# Nanobody design against an ESAT-6-like protein

The target is an ESAT-6-like protein from Carbonactinospora thermoautotrophica.

Target sequence: MSGPAIIDVDFALMQQGVDAIKNTGKVMYEQLSQIKKDVQRLRGVWEGEASDAFDQRWQDVEKYAESAILNLARLGEILGNAKEIFNTAEQQNLQMLG

Starting nanobody, numbered sequentially: QVQLVESGGGLVQAGGSLTLSCVASGRRESRYAMGWFRQAPGKEREFVAAILVLIDVTNYADSVKGRFTISRDDAKNTVYLQMNSLKPEETAVYYCAAGGGLRPSPNPGEYDYWGQGTQVTVSS

Predicted starting complex, target first:
Amino acid sequence: MSGPAIIDVDFALMQQGVDAIKNTGKVMYEQLSQIKKDVQRLRGVWEGEASDAFDQRWQDVEKYAESAILNLARLGEILGNAKEIFNTAEQQNLQMLG
Amino acid sequence: QVQLVESGGGLVQAGGSLTLSCVASGRRESRYAMGWFRQAPGKEREFVAAILVLIDVTNYADSVKGRFTISRDDAKNTVYLQMNSLKPEETAVYYCAAGGGLRPSPNPGEYDYWGQGTQVTVSS
Repeated sequence: MSGPAIIDVDFALMQQGVDAIKNTGKVMYEQLSQIKKDVQRLRGVWEGEASDAFDQRWQDVEKYAESAILNLARLGEILGNAKEIFNTAEQQNLQMLG
Repeated sequence: QVQLVESGGGLVQAGGSLTLSCVASGRRESRYAMGWFRQAPGKEREFVAAILVLIDVTNYADSVKGRFTISRDDAKNTVYLQMNSLKPEETAVYYCAAGGGLRPSPNPGEYDYWGQGTQVTVSS
């Protein structure tokens, strides 16, 4: 019913998940930032009705991409909180076995 | 509702180091972006550094890149600013700021919550 190795493996696996989610969010943010720069450059040289339609669509895409990054960040937070709950429960179990 | 409490300011000699802390409380959704701004007497508030606390995306003012590091400890709800190689012109009140956006923005208008500030004085 106890085992520091089991607890260590569980925390390490959960931390790996938190780190992976965080790194994915960071990569997504960096890619979105590069696309924003490219769009700004494009808008500087492109005019007319097609350019206006592109701007409207780009505003929508930007909003949805930022929402996706936010949701991923929230998922990482949820997993990190779950890790702390497991840590608390395991400390209580170790005390019972002590 | 978000509350921010800065600490760690003080007097330091030029070339020295100082670490500022900002402890945050309140809605996580209102403080995904956190940053540091500074204001010297008679000058406008100036961006220093910002971070997206859950995913560690950072932004620095050009004047502090390589010398200042922003970091976070999510378990303590704290954001830090490590300031190295301090210059006398960096004497200012340093403010912690927080907002719900997903940008480590240099624009103070994108932050809804502000601390009361901590004084940093760099003597020559």

All structures and outcomes here are computed predictions, with no experimental check.

## 1. Position 57

This variant has isoleucine in place of the binder's Val57, which rests against target Lys26 and Tyr29 from CDR2. Following the mutation, the target is predicted to be bound about as well as by the starting design, which remains the reference. No reliable pose emerges, though the site may tolerate an extra carbon.

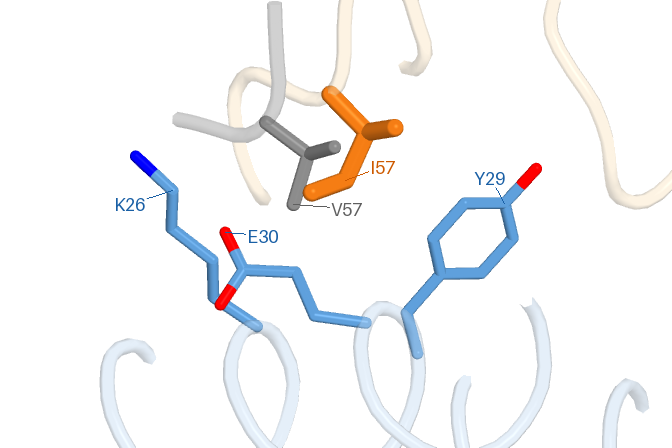
Isoleucine (orange) in place of Val57 (gray), with target Lys26, Tyr29 and Glu30 in blue. The close-ups each come from a single predicted structure, whose polar contacts are dashed; the discussion ignores those that don't recur across predictions.

## 2. Positions 29, 55 and 102

The binder gets tyrosine in place of Glu29, tryptophan in place of Ile55 and methionine in place of Leu102. On the target, Glu29 grazes Arg74, Ile55 lies against Gly25, and Leu102 meets Ile69 and Leu70. The predicted effect on affinity is detrimental. The pose is uncertain; tryptophan may crowd the helix, but no mutation can be singled out.

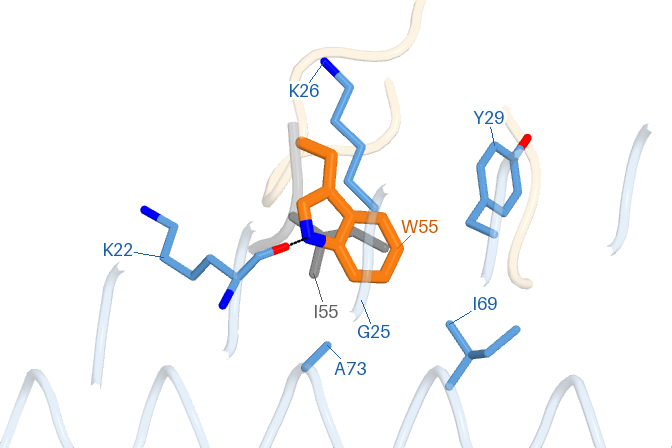
Tryptophan in place of Ile55, near target Gly25, Lys26 and Tyr29.

## 3. Positions 102, 104 and 110

CDR3 takes isoleucine in place of Leu102, valine in place of Pro104 and lysine in place of Glu110. Leu102 contacts target Ile69 and Leu70, Pro104 brushes target Tyr29, and Glu110 has no lasting contact. This form is predicted to grip more tightly and becomes the reference.

Ile102 sits against target Tyr29, Glu66 and Ile69, Val104 makes a backbone hydrogen bond to that tyrosine, and Lys110 stays off the interface. Replacing proline frees a backbone NH, which might help, but the mutations' contributions cannot be separated.

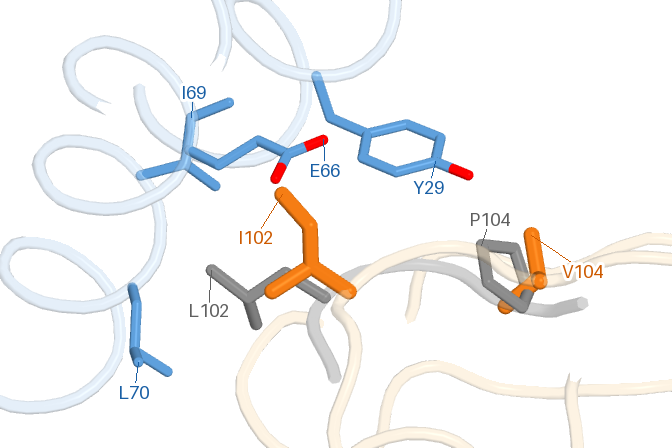
Isoleucine in place of Leu102 and valine in place of Pro104, with target Tyr29, Glu66, Ile69 and Leu70.

## 4. Positions 28, 29 and 32

CDR1 takes lysine in place of Arg28 and aspartate in place of both Glu29 and Tyr32. Arg28 forms a salt bridge with target Glu77, Glu29 skims target Arg74, and Tyr32 covers target Leu70 while hydrogen-bonding to Arg74. In the prediction, these mutations appear to compromise binding severely. No dependable pose results, and trading a ring for a charge beside leucine is one possible cause.

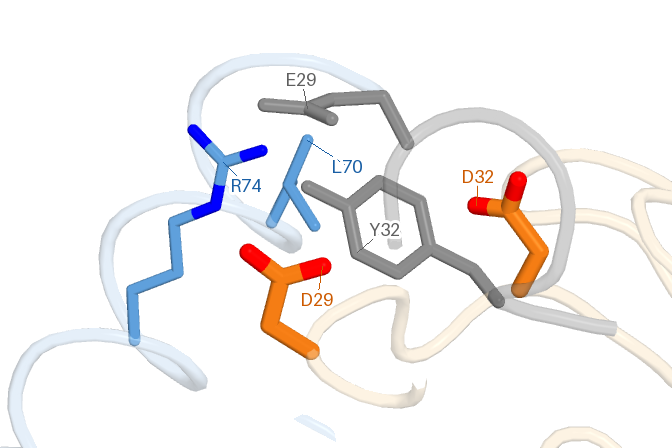
Aspartate in place of Tyr32 and Glu29, with target Leu70 and Arg74.

## 5. Position 55

The mutation is valine in place of the binder's Ile55, now touching target Gly25 and Ala73. In this variant, the modelled hold on the target is weaker. The pose is unresolved, but valine may be too short to fill the space over these small residues.

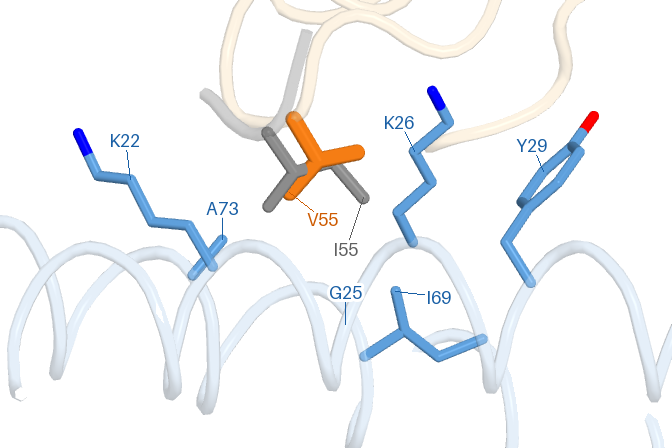
Valine in place of Ile55, near target Gly25 and Ala73.

## 6. Positions 28, 32 and 104

The binder gets threonine in place of Arg28 and proline in place of both Tyr32 and Val104. These residues bond to target Glu77, Arg74 and Tyr29 respectively, and Tyr32 also covers target Leu70. For this binder, the combination is expected to hinder binding greatly. It has no trustworthy pose, perhaps because a charge, a ring and a backbone NH disappear together.

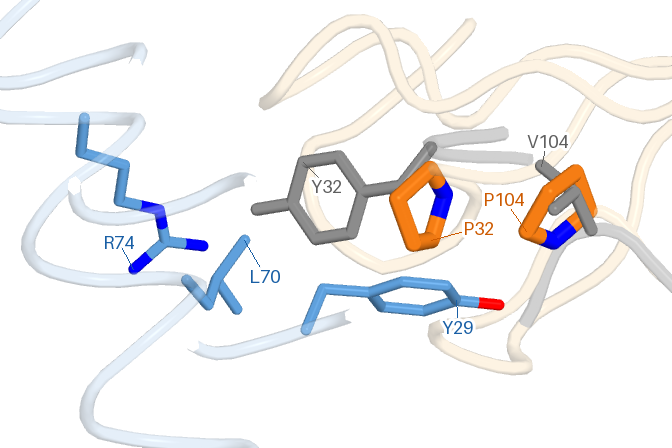
Proline in place of Tyr32 and Val104, laid onto the earlier pose beside target Tyr29, Leu70 and Arg74.

## 7. Position 54

This variant has asparagine in place of the binder's Leu54, which leans on target Ala73 and Glu77. Following the mutation, the target is predicted to be bound worse than by the reference. Its placement is unclear, but a polar amide probably suits the alanine's methyl group poorly.

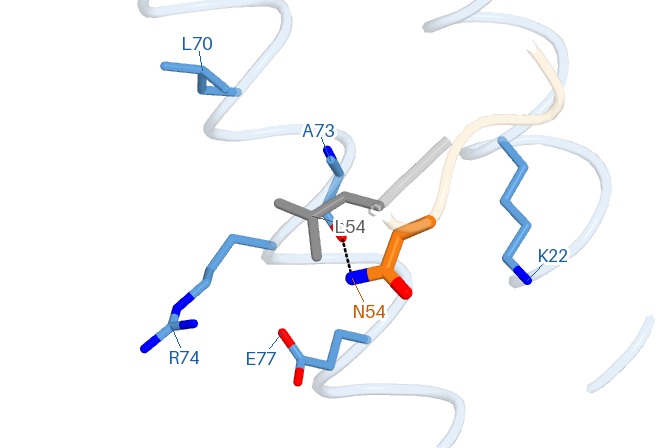
Asparagine in place of Leu54, near target Ala73, Arg74 and Glu77.

## 8. Position 28

The binder gets tyrosine in place of Arg28, the salt-bridge partner of target Glu77. The computed effect on affinity is detrimental. No pose is well defined, and the lost positive charge is a likely reason.

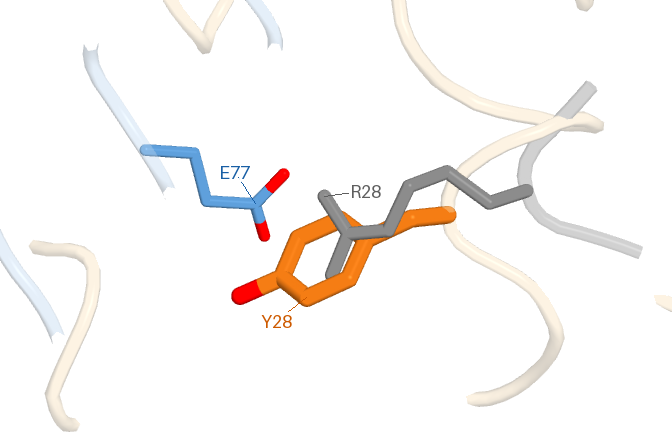
Tyrosine in place of Arg28, with target Glu77.

## 9. Position 32

The mutation is phenylalanine in place of the binder's Tyr32, which covers target Leu70 and hydrogen-bonds to target Arg74. This form is predicted to grip about as tightly, so the reference stays. Phe32 contacts target Leu70 and Ala73. Its bond to Arg74 is gone, as is binder Val104's to target Tyr29, suggesting that ring packing matters more than the hydroxyl here.

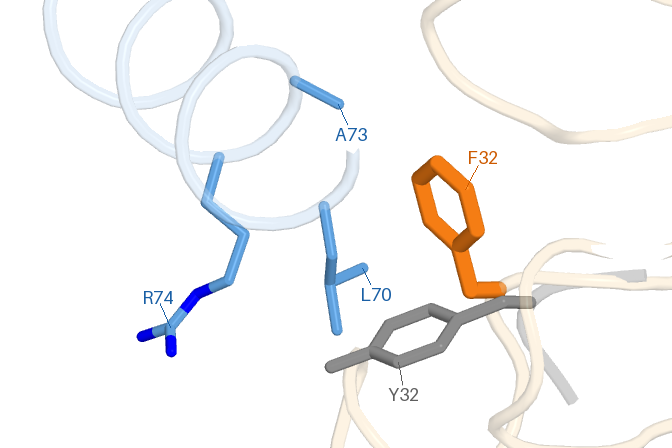
Phenylalanine in place of Tyr32, with target Leu70, Ala73 and Arg74.

## 10. Position 52

CDR2 takes glutamine in place of Leu52, which presses against target Tyr29. In the model, this appears to boost binding greatly, and the variant becomes the reference.

Gln52 itself makes no persistent contact. However, binder Ile55 now reaches target Tyr29, and binder Tyr32 lies against target Arg74 and hydrogen-bonds to target Glu77. The gain may therefore be indirect, with the loops settling more closely once leucine is gone.

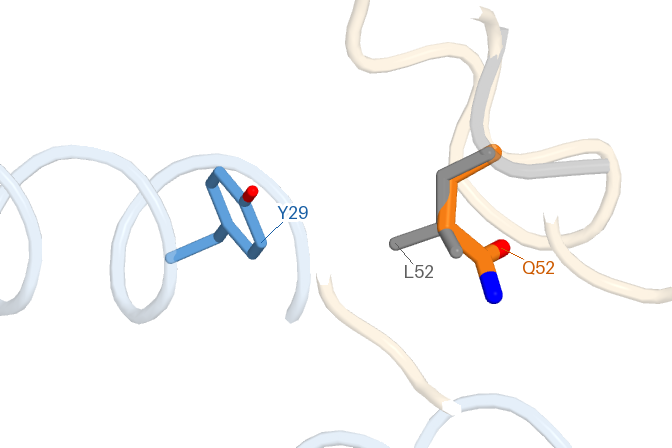
Glutamine in place of Leu52, with target Tyr29.

## 11. Position 102

The binder gets threonine in place of Ile102, which nestles among target Tyr29, Glu66, Ile69 and Leu70. In this variant, the predicted hold is weaker.

Thr102 keeps Tyr29 and Ile69 and hydrogen-bonds to the Glu66 backbone, while binder Arg103 gains contact with Glu66. Contact with Leu70 is lost, along with binder Tyr32's bond to target Glu77. The new bond apparently cannot make up for reduced hydrophobic packing.

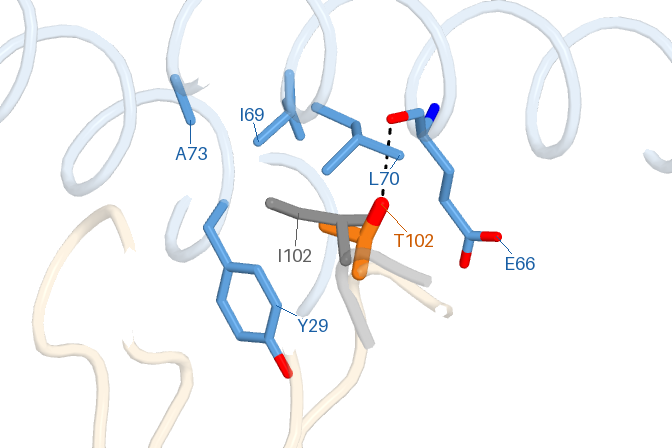
Threonine in place of Ile102, with target Tyr29, Glu66, Ile69 and Leu70.

## 12. Position 29

This variant has leucine in place of the binder's Glu29, in only marginal contact with target Arg74. For this binder, the mutation is expected to hinder binding.

Leu29 finds no stable partner. In the binder, Arg28 loses its salt bridge to target Glu77, which Ser30 now hydrogen-bonds, and Tyr32 stops packing against target Leu70 and Arg74. Binder Arg31 comes near the like-charged Arg74. Glutamate may thus help position CDR1.

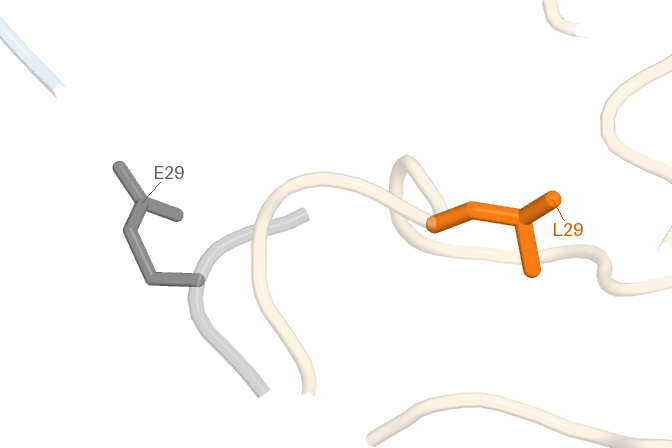
Leucine in place of Glu29, with the old binder laid onto the new pose and no target residue near enough to draw.

## 13. Positions 29, 55 and 56

The binder gets glutamine in place of both Glu29 and Ile55, and glutamate in place of Asp56. On the target, Glu29 grazes Arg74, Ile55 contacts Gly25, Lys26 and Tyr29, and Asp56 forms a salt bridge with Lys22. Following these mutations, the target is predicted to be bound far worse. No credible pose emerges; lost charge at 29 and added polarity at 55 could both contribute.

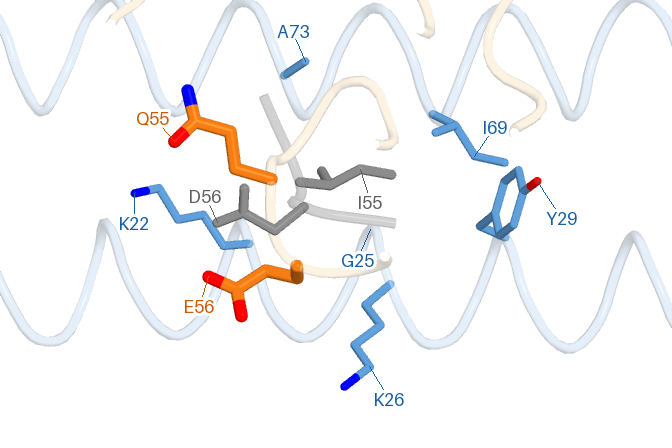
Glutamine in place of Ile55 and glutamate in place of Asp56, near target Lys22, Gly25, Lys26 and Tyr29.

## 14. Position 102

The mutation restores leucine in place of the binder's Ile102, which touches target Tyr29, Glu66, Ile69 and Leu70. Essentially no effect on affinity is expected, and the reference keeps isoleucine.

Leu102 has the same partners, so either hydrophobic isomer seems to fit. Binder Arg103 gains contact with target Tyr29 and a hydrogen bond to target Ser33. Binder Tyr32 loses its bond to target Glu77, and binder Val104 its packing against target Tyr29.

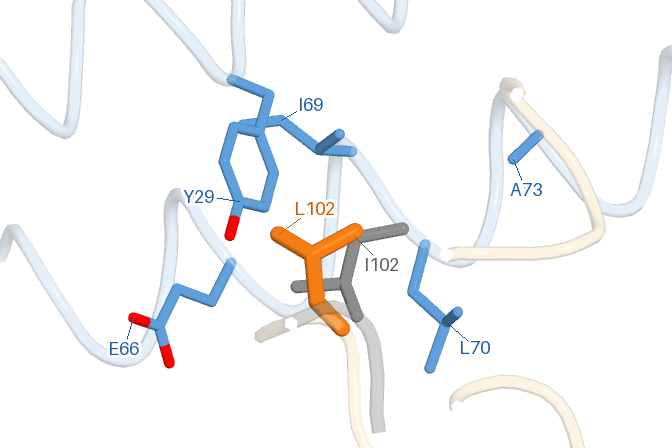
Leucine in place of Ile102, with target Tyr29, Glu66, Ile69 and Leu70.

## 15. Position 100

CDR3 takes glutamate in place of Gly100, which just brushes target Leu70. This form is predicted to grip about as tightly and is not carried forward. Glu100 makes no consistent contact, which probably explains its small effect.

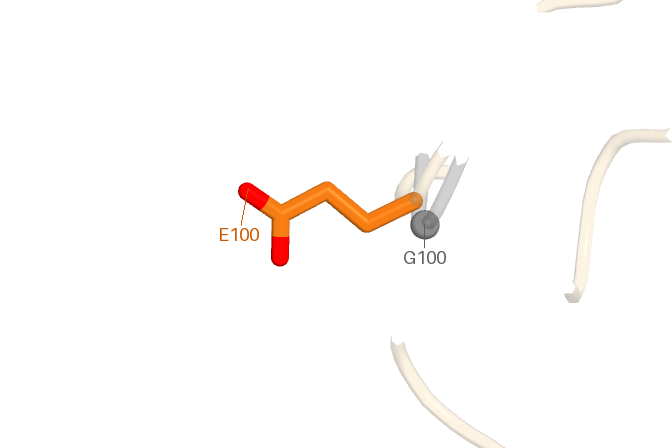
Glutamate in place of Gly100, with no target residue near enough to draw.

## 16. Positions 56, 100 and 104

The binder gets lysine in place of Asp56, methionine in place of Gly100 and phenylalanine in place of Val104. On the target, Asp56 pairs with Lys22, Gly100 skims Leu70, and Val104 touches Tyr29 and bonds to it through the backbone. In the prediction, the set appears to compromise binding severely. The pose is uncertain; repulsion from Lys22 is plausible, as is crowding by the larger side chains.

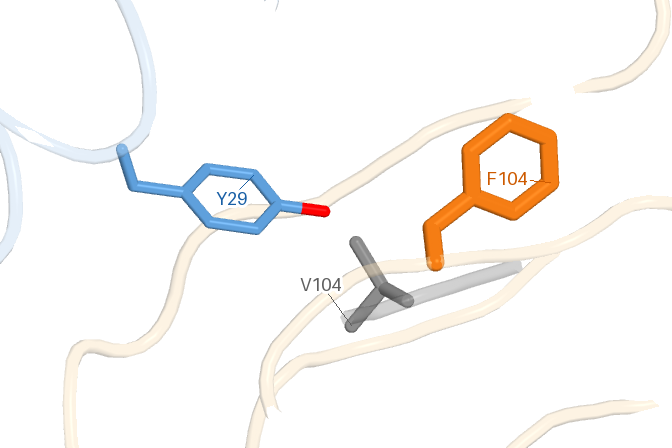
Phenylalanine in place of Val104, with target Tyr29.

## 17. Position 33

CDR1 takes isoleucine in place of Ala33, which has no steady contact with the target. In this variant, the predicted hold is stronger, making it the reference. Ile33 also stays clear of the target, and binder Val104 stops packing against target Tyr29. The contacts do not explain the gain.

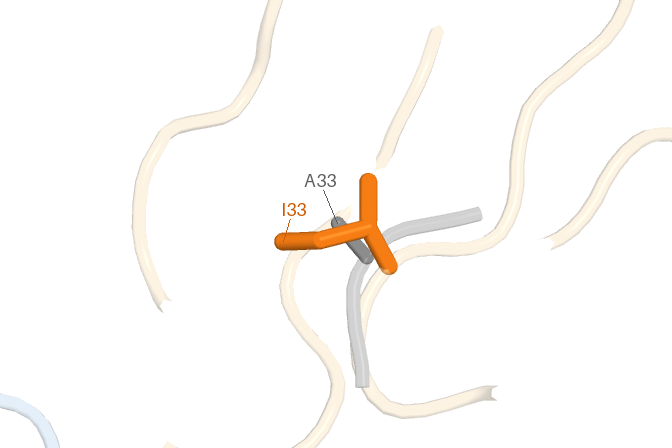
Isoleucine in place of Ala33, with no target residue near enough to draw.

## The resulting design

Variant 17 is the best overall, carrying Ile33, Gln52, Ile102, Val104 and Lys110. It is predicted to bind far better than the starting design, with moderate confidence in the interface.

Final sequence: QVQLVESGGGLVQAGGSLTLSCVASGRRESRYIMGWFRQAPGKEREFVAAIQVLIDVTNYADSVKGRFTISRDDAKNTVYLQMNSLKPEETAVYYCAAGGGIRVSPNPGKYDYWGQGTQVTVSS

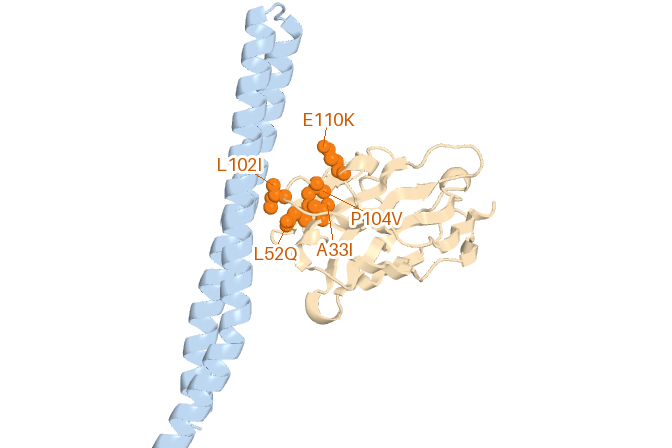
The final complex, with the target pale blue, the binder pale orange and the mutated side chains as orange spheres.

## What the target wants

The predictions favor hydrophobic side chains against the target's helices. In the binder, that means isoleucine or leucine at 102 against target Tyr29, Ile69 and Leu70, an aromatic ring at 32 over target Leu70, and leucine at 54 over target Ala73. Isoleucine at 55 and valine or isoleucine at 57 suit the patch around target Lys26 and Tyr29.

Complementary charges surround this core. Binder Arg28 pairs with target Glu77, binder Glu29 with target Arg74, binder Asp56 with target Lys22, and binder Arg103 with target Glu62 and Glu66. Binder Val104 adds a backbone hydrogen bond to target Tyr29. Gln52 and Ile33 are favored in the binder despite lacking steady contacts.

The predictions argue against polar replacements at binder positions 54 and 102, shortening Ile55, and removing the charge at 28 or 29. Reversing Asp56's charge and placing proline or aspartate at 32 also look risky, though these appear only alongside other mutations.